# Nanobody interface notes: DUF6714 family protein from *Enterobacter bugandensis*

The target is a DUF6714 family protein from *Enterobacter bugandensis*; the sequence shown may be one domain of it. The binder is a nanobody, numbered sequentially along its chain.

Target sequence: MKKSIIVCMIHSAFNHPYVNLDHSEEWIRQLTPKAFSYYLPAYLKLIIDHYYDIDALTDTIISMLTPSLTNGSPRKTWINKNLNYFDIKQKEIIALALQYIYKQHSDQNAYHALNVYWNNFLGDKKRDNSEIYA

Starting nanobody sequence: EVQLVESGGGLVQAGESLRLSCAASGSISGAEFTGWYRQPPGKQREGVAAIFSDGSTYYAESVKGRFAISKANAKNTVYLQMNSLRPEDTAVYYCKVQLGFDAYWGQGTQVTVSS

This is the structural model for those sequences.
Amino acid sequence: MKKSIIVCMIHSAFNHPYVNLDHSEEWIRQLTPKAFSYYLPAYLKLIIDHYYDIDALTDTIISMLTPSLTNGSPRKTWINKNLNYFDIKQKEIIALALQYIYKQHSDQNAYHALNVYWNNFLGDKKRDNSEIYA
Amino acid sequence: EVQLVESGGGLVQAGESLRLSCAASGSISGAEFTGWYRQPPGKQREGVAAIFSDGSTYYAESVKGRFAISKANAKNTVYLQMNSLRPEDTAVYYCKVQLGFDAYWGQGTQVTVSS
Repeated sequence: MKKSIIVCMIHSAFNHPYVNLDHSEEWIRQLTPKAFSYYLPAYLKLIIDHYYDIDALTDTIISMLTPSLTNGSPRKTWINKNLNYFDIKQKEIIALALQYIYKQHSDQNAYHALNVYWNNFLGDKKRDNSEIYA
Repeated sequence: EVQLVESGGGLVQAGESLRLSCAASGSISGAEFTGWYRQPPGKQREGVAAIFSDGSTYYAESVKGRFAISKANAKNTVYLQMNSLRPEDTAVYYCKVQLGFDAYWGQGTQVTVSS
């Protein structure tokens, strides 16, 4: 998939203007699930456009989209709340963005996120299964 | 904060093997995953292998069947066994540990494979 196509899909699916971003991992980690969902389209565009310039930020953003494989953590609760702010079409676009990042850069955070959750929204396996995230 | 130190790099001939080690200064048993990246000369860094908290693994297609990742939680160490090395495997190899939302990186170890 071309970079320009995925960026257009992100813009269309979230239907709001990109905003100025704070690039600090510390600031991003302090966001509420709702606030993170608001900034996510802009962060995904930033990763796609500037992957090699923002590497540490990429790891933080993608990890915040990745349900933990370990049980019973406050992080699971935070991530589950965040994922509830996206409709199925928006989740499909996030999954396509993660697939692009993985395919273009062999990004292991993107690979992990896809395997844990986001592959469910690609191809014939489109479904919203919040039980994977508990 | 976790510090990572890679070792085991060097100069080898094509077809030979190397084993890389990545020693962590603290526990890595809680990591979401641990893995290896490499940066070939004049190229961008690329993912090579990872091991996840559920024991599953990832390998780049270019190394599948030749490289094996493993983790020794009791030693806080991640290994990369590299067999049947090729000149195109020449790169600086970096260890990565994902602990929650934070990624920790080593400084890298050079692997050079001559024909």

All structures here are computed, and every effect reported for a swap rests on how a structure prediction model scores the interface, not on a measurement.

## The site

The nanobody sits on a largely helical face of the target. In the starting model, CDR1 and CDR2 meet a stretch running from the target's Tyr102 to His112. The nanobody's Phe33 packs on Gln108, Asn109 and His112, its Phe52 on Tyr111 and His112, and its Tyr58 on Tyr102 and Tyr111.

CDR3 reaches a more charged area. The nanobody's Lys96 forms a salt bridge with the target's Asp59, and Phe101 lies among Arg29, Ser63, Met64 and Arg75. Framework residues add contacts of their own, including Tyr37, whose side chain hydrogen-bonds to the backbone of the target's Gln108.

## 1. p.Gly100Asp/p.Asp102Tyr

Both swaps are in CDR3. Gly100 has almost no contact with the target, only grazing Ser63 and Arg75, while Asp102 forms a salt bridge with Arg29. The candidate is predicted to bind better than the parent sequence and replaces it.

Asp100 now packs on the target's Arg75. Tyr102 gives up the salt bridge but packs on Arg29 and hydrogen-bonds to Glu26. An acidic residue near Arg75 is a sensible charge match, though the two swaps arrive together and their shares cannot be separated.

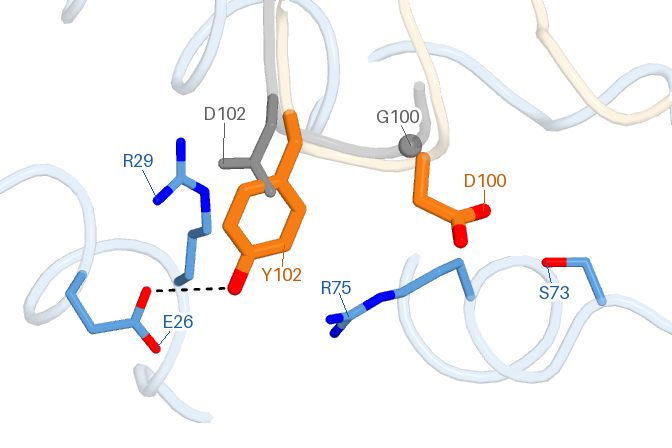
Close-up of p.Gly100Asp/p.Asp102Tyr with the target's Glu26, Arg29, Ser73 and Arg75; old side chains are gray, new ones orange and target residues blue. The close-ups each come from a single predicted structure, whose polar contacts are dashed; the discussion ignores those that don't recur across predictions.

## 2. p.Tyr58Phe

Tyr58, in CDR2, packs on the target's Tyr102, Gln108 and Tyr111. This swap removes only its hydroxyl. By the model, the candidate is about as likely to bind as the parent sequence, which stays in place.

Phe58 packs on the same three residues. The hydroxyl probably contributes little here, which fits its lack of any hydrogen bond to the target in the parent model.

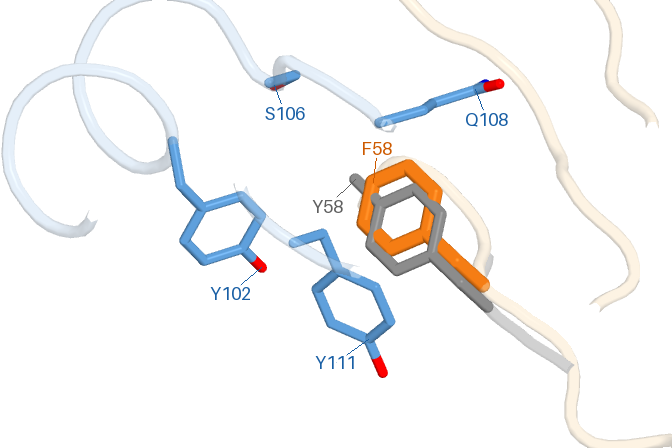
Close-up of p.Tyr58Phe with the target's Tyr102, Ser106, Gln108 and Tyr111.

## 3. p.Phe33Lys

Phe33, in CDR1, packs on the target's Gln108, Asn109 and His112. The swap puts a long, positively charged chain in place of the aromatic ring. The candidate is expected to be a much weaker binder, and the parent sequence is kept.

The model finds no placement it trusts, so there are no new contacts to interpret. A likely reason is that lysine cannot replace the ring's nonpolar packing.

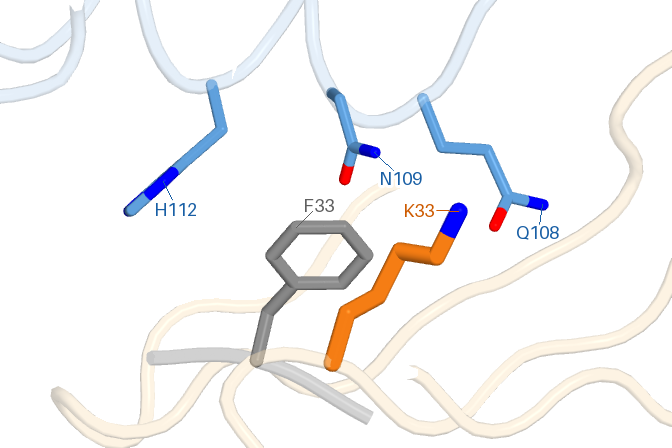
Close-up of p.Phe33Lys with the target's Gln108, Asn109 and His112.

## 4. p.Phe101Thr

In the parent model, CDR3 residue Phe101 packs on the target's Arg29, Ser63, Met64, Arg75 and Ile79, and its backbone hydrogen-bonds to Arg29. Threonine is much smaller and carries a hydroxyl. The model sees essentially no change in expected binding, and the parent sequence stands.

Thr101 keeps the backbone hydrogen bond, adds one from its side chain to Arg29, and still packs on Ser63 and Met64. Contact with Arg75 is lost, both here and from the neighboring Asp100. The extra hydrogen bond may offset the lost packing.

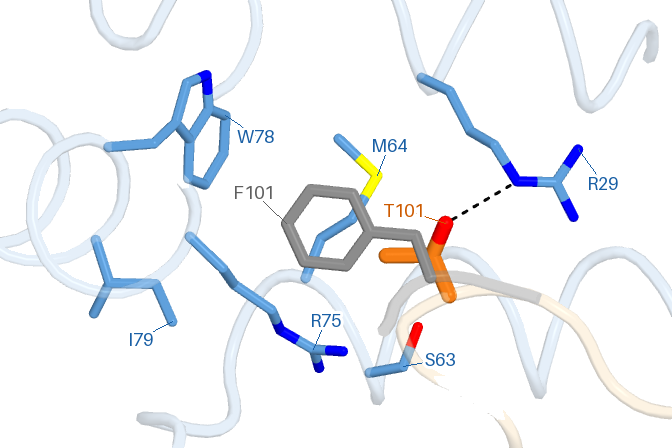
Close-up of p.Phe101Thr with the target's Arg29, Ser63, Met64, Arg75, Trp78 and Ile79.

## 5. p.Gln98Asn

Gln98, in CDR3, hydrogen-bonds to the target's Asn109. Asparagine has the same amide group on a side chain one carbon shorter. The candidate is much less likely to bind, by the model, and is not carried forward.

No reliable pose emerges, so the fate of the hydrogen bond is unknown. The shorter chain may fail to reach Asn109, but the contacts alone do not explain so large a drop.

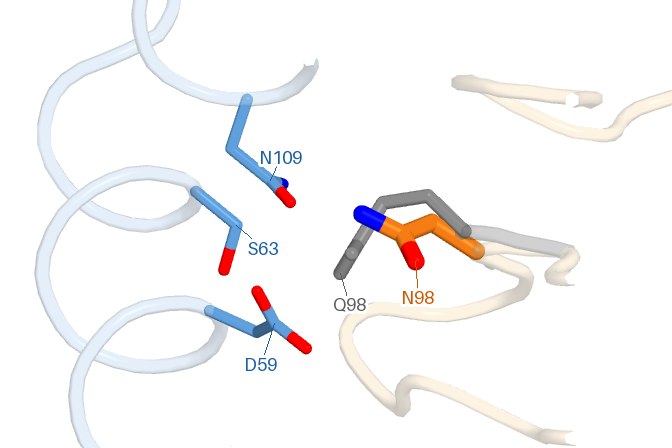
Close-up of p.Gln98Asn, laid onto the earlier design's pose, with the target's Asp59, Ser63 and Asn109.

## 6. p.Phe33Ser

Here Phe33, packed on the target's Gln108, Asn109 and His112, gives way to a small polar residue. The candidate is predicted to bind far worse, so the parent sequence remains.

Ser33 hydrogen-bonds to Asn109 but no longer packs on the target. Nearby, Phe52 gains packing on Gln108 and Asp54 a hydrogen bond to His112, while Glu32 loses Ser68 and Tyr37 loses its bond to the backbone of Gln108. The new polar contacts probably do not make up for the missing aromatic bulk.

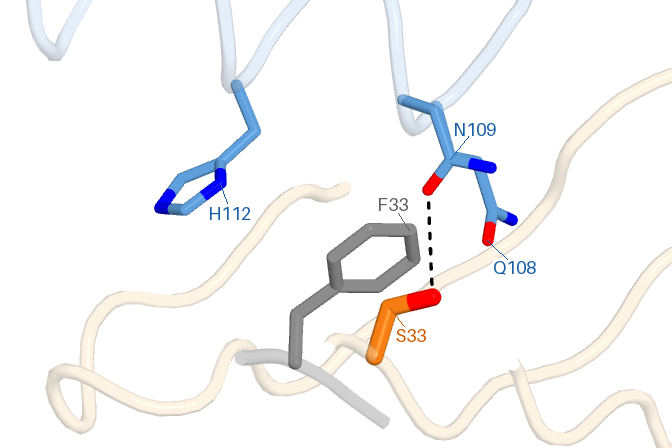
Close-up of p.Phe33Ser with the target's Gln108, Asn109 and His112.

## 7. p.Phe52Val

Phe52, in CDR2, packs on the target's Tyr111 and His112. Valine is also nonpolar, but smaller and without a ring. A much weaker binder is expected, and the parent sequence is unchanged.

The model cannot place this candidate with confidence. Valine probably offers too little surface to cover two aromatic target residues.

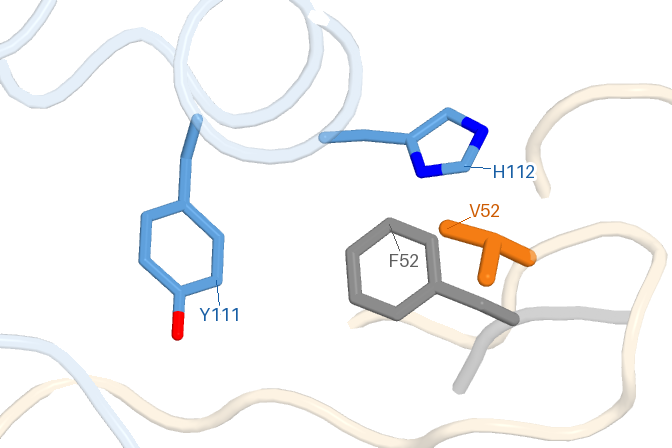
Close-up of p.Phe52Val with the target's Tyr111 and His112.

## 8. p.Tyr102Met

The nanobody's Tyr102 packs on the target's Arg29 and hydrogen-bonds to Glu26. Methionine is nonpolar and flexible. Predicted binding is level with that of the parent sequence, which is retained.

Met102 still packs on Arg29 but has no bond to Glu26. Next to it, the backbone of Phe101 pairs with Thr60 instead of Arg29, and Asp100 loses its packing on Arg75. Packing on Arg29 may matter more at this position than the hydrogen bond to Glu26.

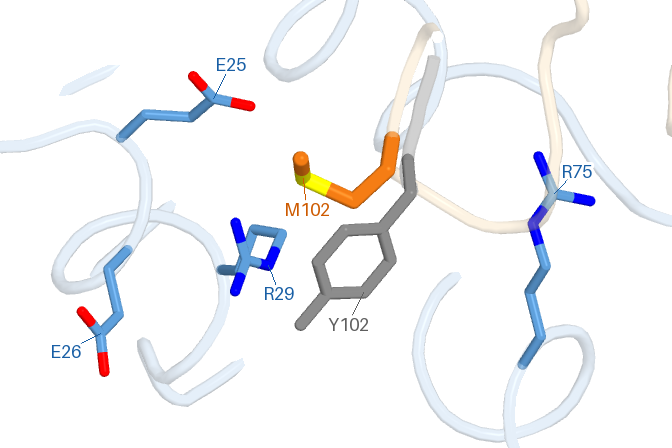
Close-up of p.Tyr102Met with the target's Glu25, Glu26, Arg29 and Arg75.

## 9. p.Tyr58Gln

This swap returns to CDR2 residue Tyr58, which packs on the target's Tyr102, Gln108 and Tyr111, and replaces its ring with a flexible amide. The candidate is more likely to bind, by the model, and becomes the parent sequence.

Gln58 hydrogen-bonds to the target's Tyr102 and still packs on Tyr111. Away from the swap, the nanobody's Trp105 gains a hydrogen bond to Asp59. The amide probably suits this polar surface by adding a hydrogen bond that the tyrosine did not make.

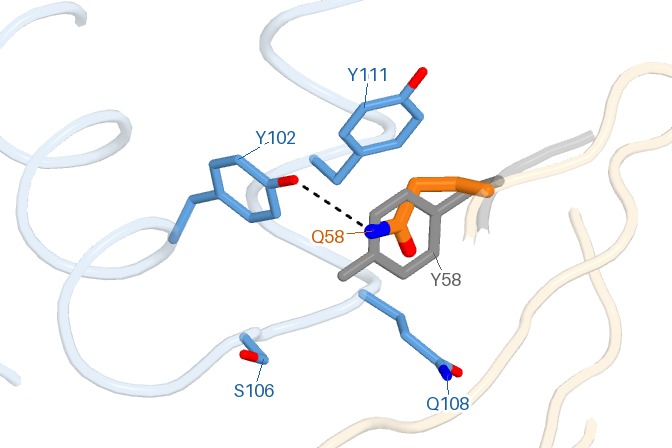
Close-up of p.Tyr58Gln with the target's Tyr102, Ser106, Gln108 and Tyr111.

## 10. p.Gln58Asn/p.Asp100Gly

Gln58 hydrogen-bonds to the target's Tyr102 and packs on Tyr111; Asp100 packs on Arg75 and forms a salt bridge with it. The first swap shortens the amide side chain, and the second removes the acid. Together they are predicted to bind worse, so neither is kept.

Asn58 hydrogen-bonds to both Tyr102 and Gln108 and keeps its packing on Tyr111, while Gly100 barely meets the target. Backbone hydrogen bonds from Trp36 and Ala49 to Gln108 also disappear. Losing the charge pair with Arg75 is a plausible cause, but the pairing leaves this unproven.

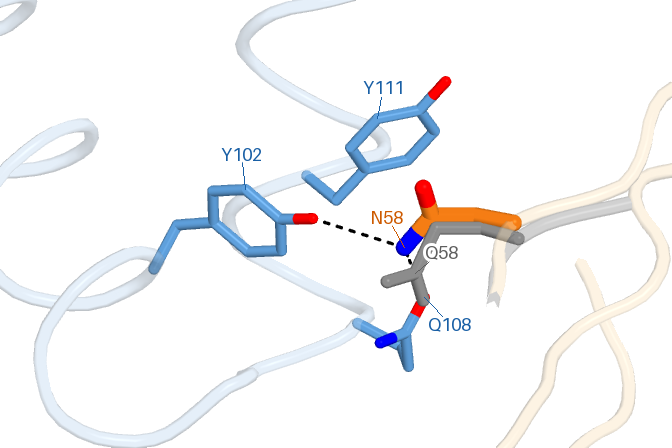
Close-up of p.Gln58Asn, from this paired candidate, with the target's Tyr102, Gln108 and Tyr111.

## 11. p.Phe33Trp

Phe33 again starts out packed on the target's Gln108, Asn109 and His112, and the swap brings in a larger aromatic residue. The result is expected to be a weaker binder, and the parent sequence holds.

Trp33 packs on the same residues and adds a hydrogen bond to Asn109. However, Lys96 loses its hydrogen bond to Asn109, and Trp105 loses the one to Asp59. The extra bulk may disturb neighboring contacts.

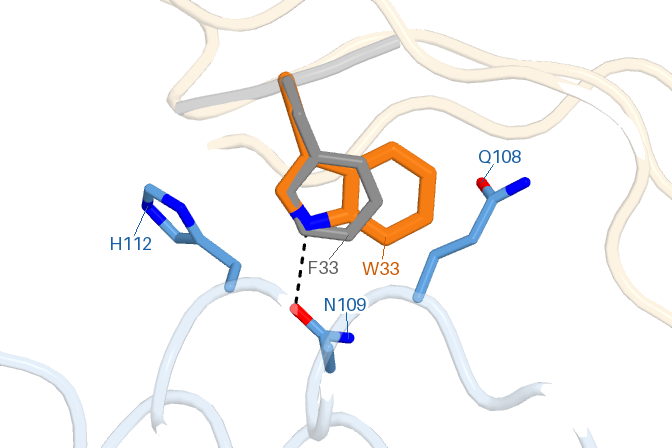
Close-up of p.Phe33Trp with the target's Gln108, Asn109 and His112.

## 12. p.Gln58Ile/p.Ala103Asn

Gln58 makes the hydrogen bond to the target's Tyr102 and packs on Tyr111, while Ala103, in CDR3, packs on Asp59. One swap makes position 58 nonpolar; the other makes position 103 larger and polar. The pair is much less likely to bind, by the model, and is dropped.

No dependable pose is available. Isoleucine cannot replace the side-chain hydrogen bond, but Asn103 could equally be at fault.

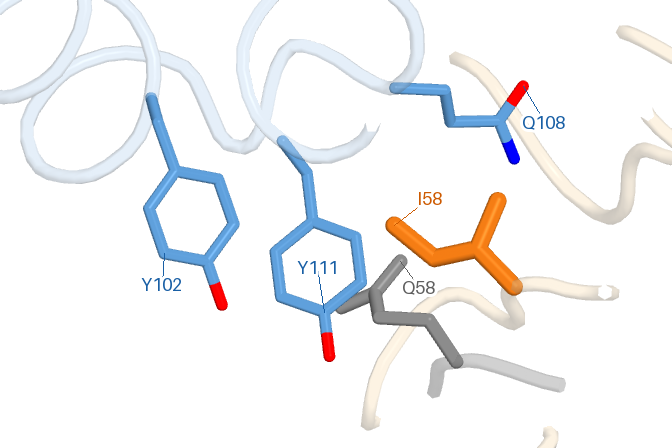
Close-up of p.Gln58Ile, from this paired candidate, with the target's Tyr102, Gln108 and Tyr111.

## 13. p.Phe101Tyr

Phe101 packs on the target's Arg29, Ser63, Met64, Arg75 and Ile79. Tyrosine keeps the ring and adds a hydroxyl. This candidate is predicted to bind worse, leaving the parent sequence as it was.

Tyr101 retains most of the packing and the backbone hydrogen bond to Arg29, but not the contact with Ile79. Trp105 also loses its bond to Asp59. These losses fit the direction of the result without fully explaining it.

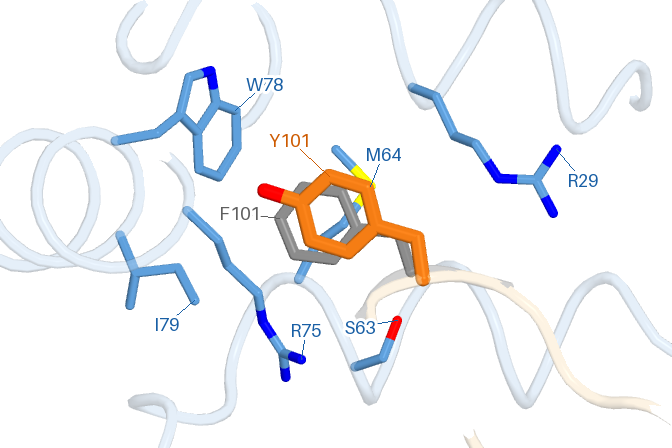
Close-up of p.Phe101Tyr with the target's Arg29, Ser63, Met64, Arg75, Trp78 and Ile79.

## 14. p.Glu32Tyr

In the current parent model, CDR1 residue Glu32 packs on the target's Arg75 and forms a salt bridge with it. The swap replaces the acid with a neutral aromatic. Binding is expected to be weaker, and the parent sequence is kept.

Tyr32 turns to pack on Thr66 and His112. The likely cost is the negative charge, which tyrosine cannot supply to Arg75.

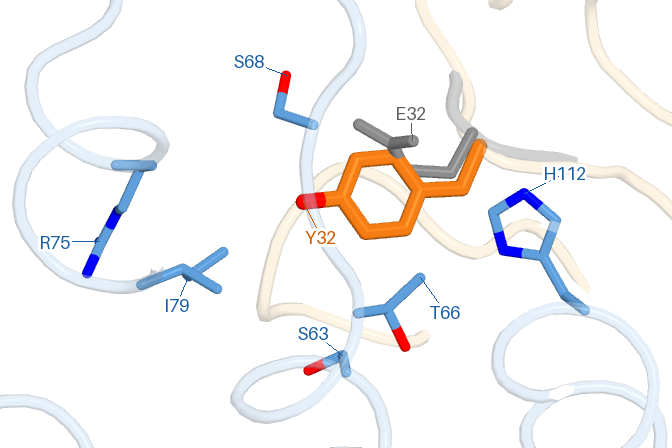
Close-up of p.Glu32Tyr with the target's Ser63, Thr66, Ser68, Arg75, Ile79 and His112.

## 15. p.Phe33Arg/p.Asp100Leu

Phe33 packs on the target's Gln108, Asn109 and His112; Asp100 pairs with Arg75. The swaps place a positive charge at the first position and a nonpolar side chain at the second. By the model, this candidate is far less likely to bind, and the parent sequence remains.

The model gives no trustworthy pose. Loss of the ring and loss of the acid could each contribute, and nothing here separates them.

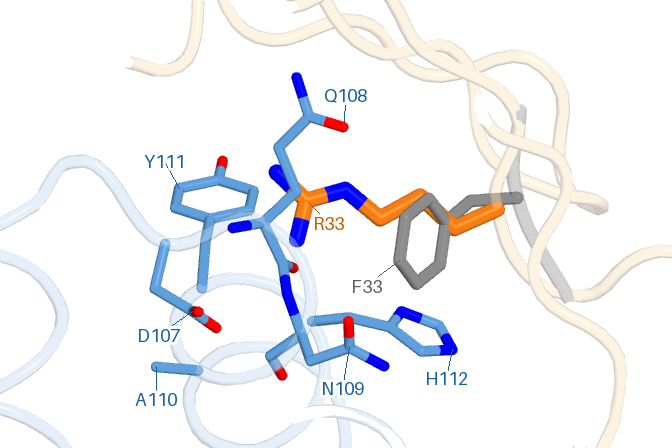
Close-up of p.Phe33Arg, from this paired candidate and laid onto the earlier design's pose, with the target's Asp107, Gln108, Asn109, Ala110, Tyr111 and His112.

## 16. p.Phe101Trp

Phe101, with its packing on Arg29, Ser63, Met64, Arg75 and Ile79 of the target, is exchanged for the largest aromatic residue. The candidate is predicted to bind better and becomes the parent sequence.

Trp101 keeps the backbone hydrogen bond to Arg29 and packs on Arg29, Ser63, Met64, Arg75 and Trp78. In exchange, Glu32 loses its contacts with Arg75, and the nanobody's Tyr102 loses its bond to Glu26. The broader aromatic surface, now touching Trp78, probably outweighs those losses.

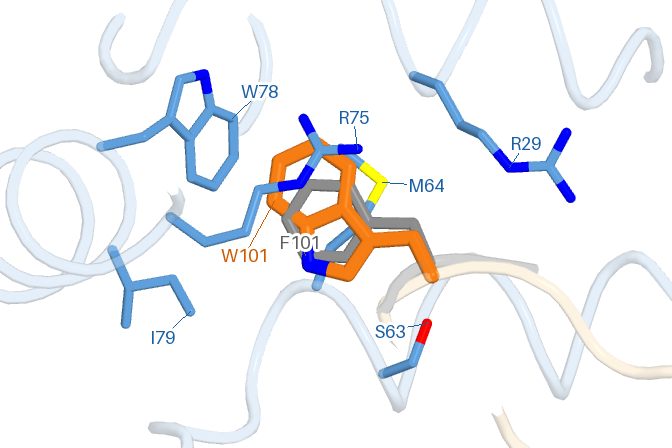
Close-up of p.Phe101Trp with the target's Arg29, Ser63, Met64, Arg75, Trp78 and Ile79.

## 17. p.Phe33Asp

Phe33 still packs on the target's Gln108, Asn109 and His112, and this swap substitutes a short, negatively charged residue. The candidate is expected to be a much weaker binder, so the parent sequence stays.

No pose can be read with confidence. Aspartate probably fails because it is small and charged where a nonpolar ring fits.

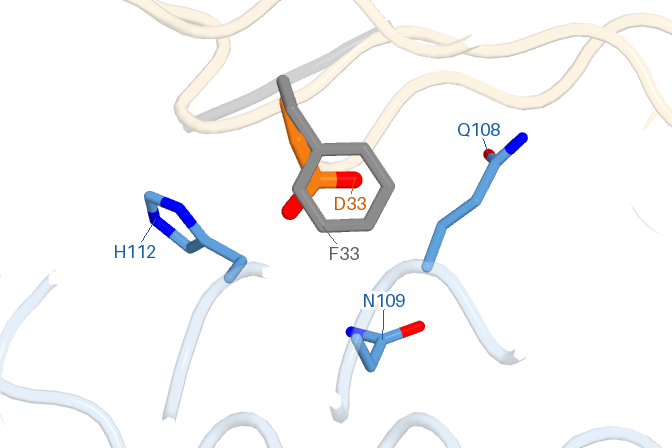
Close-up of p.Phe33Asp, laid onto the earlier design's pose, with the target's Gln108, Asn109 and His112.

## The final sequence

The best design is the parent sequence from candidate 16. It carries p.Tyr58Gln/p.Gly100Asp/p.Phe101Trp/p.Asp102Tyr relative to the start, and the model rates it far more likely to bind than the starting nanobody.

Final nanobody sequence: EVQLVESGGGLVQAGESLRLSCAASGSISGAEFTGWYRQPPGKQREGVAAIFSDGSTQYAESVKGRFAISKANAKNTVYLQMNSLRPEDTAVYYCKVQLDWYAYWGQGTQVTVSS

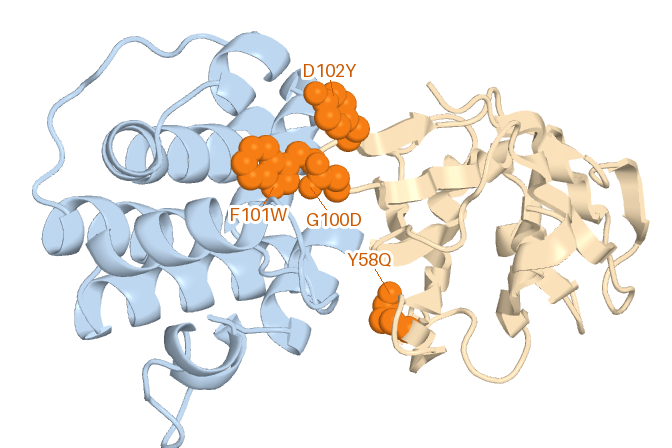
The whole final complex, with the target in pale blue, the nanobody in pale orange and the side chains that differ from the start as orange spheres.

## What this target wants from a binder

The predictions favor phenylalanine at position 33, against the target's Gln108, Asn109 and His112. Lysine, serine and aspartate each fall far behind, and even tryptophan costs something, so both nonpolar character and size seem to matter. Phe52, facing Tyr111 and His112, is also best left alone: valine is much worse.

Position 58 favors glutamine, which can hydrogen-bond to the target's Tyr102. Tyrosine and phenylalanine score alike below it. Asparagine and isoleucine appear only in losing pairs, so their own effects remain uncertain. Gln98, which bonds to Asn109, does not tolerate shortening to asparagine.

Around the target's Arg29 and Arg75, the predictions favor tryptophan at position 101. Size is not the whole story, since threonine matches phenylalanine while tyrosine is worse. Acids near Arg75 look useful: replacing Glu32 with tyrosine hurts, and Asp100 is present in the better designs, though it was only ever changed alongside another residue. At position 102, tyrosine and methionine do equally well, so packing on Arg29 appears sufficient.

The advice, then, is to keep the aromatic anchors in CDR1 and CDR2, place a broad aromatic in CDR3 with acids near Arg75, and avoid charged or small residues at position 33.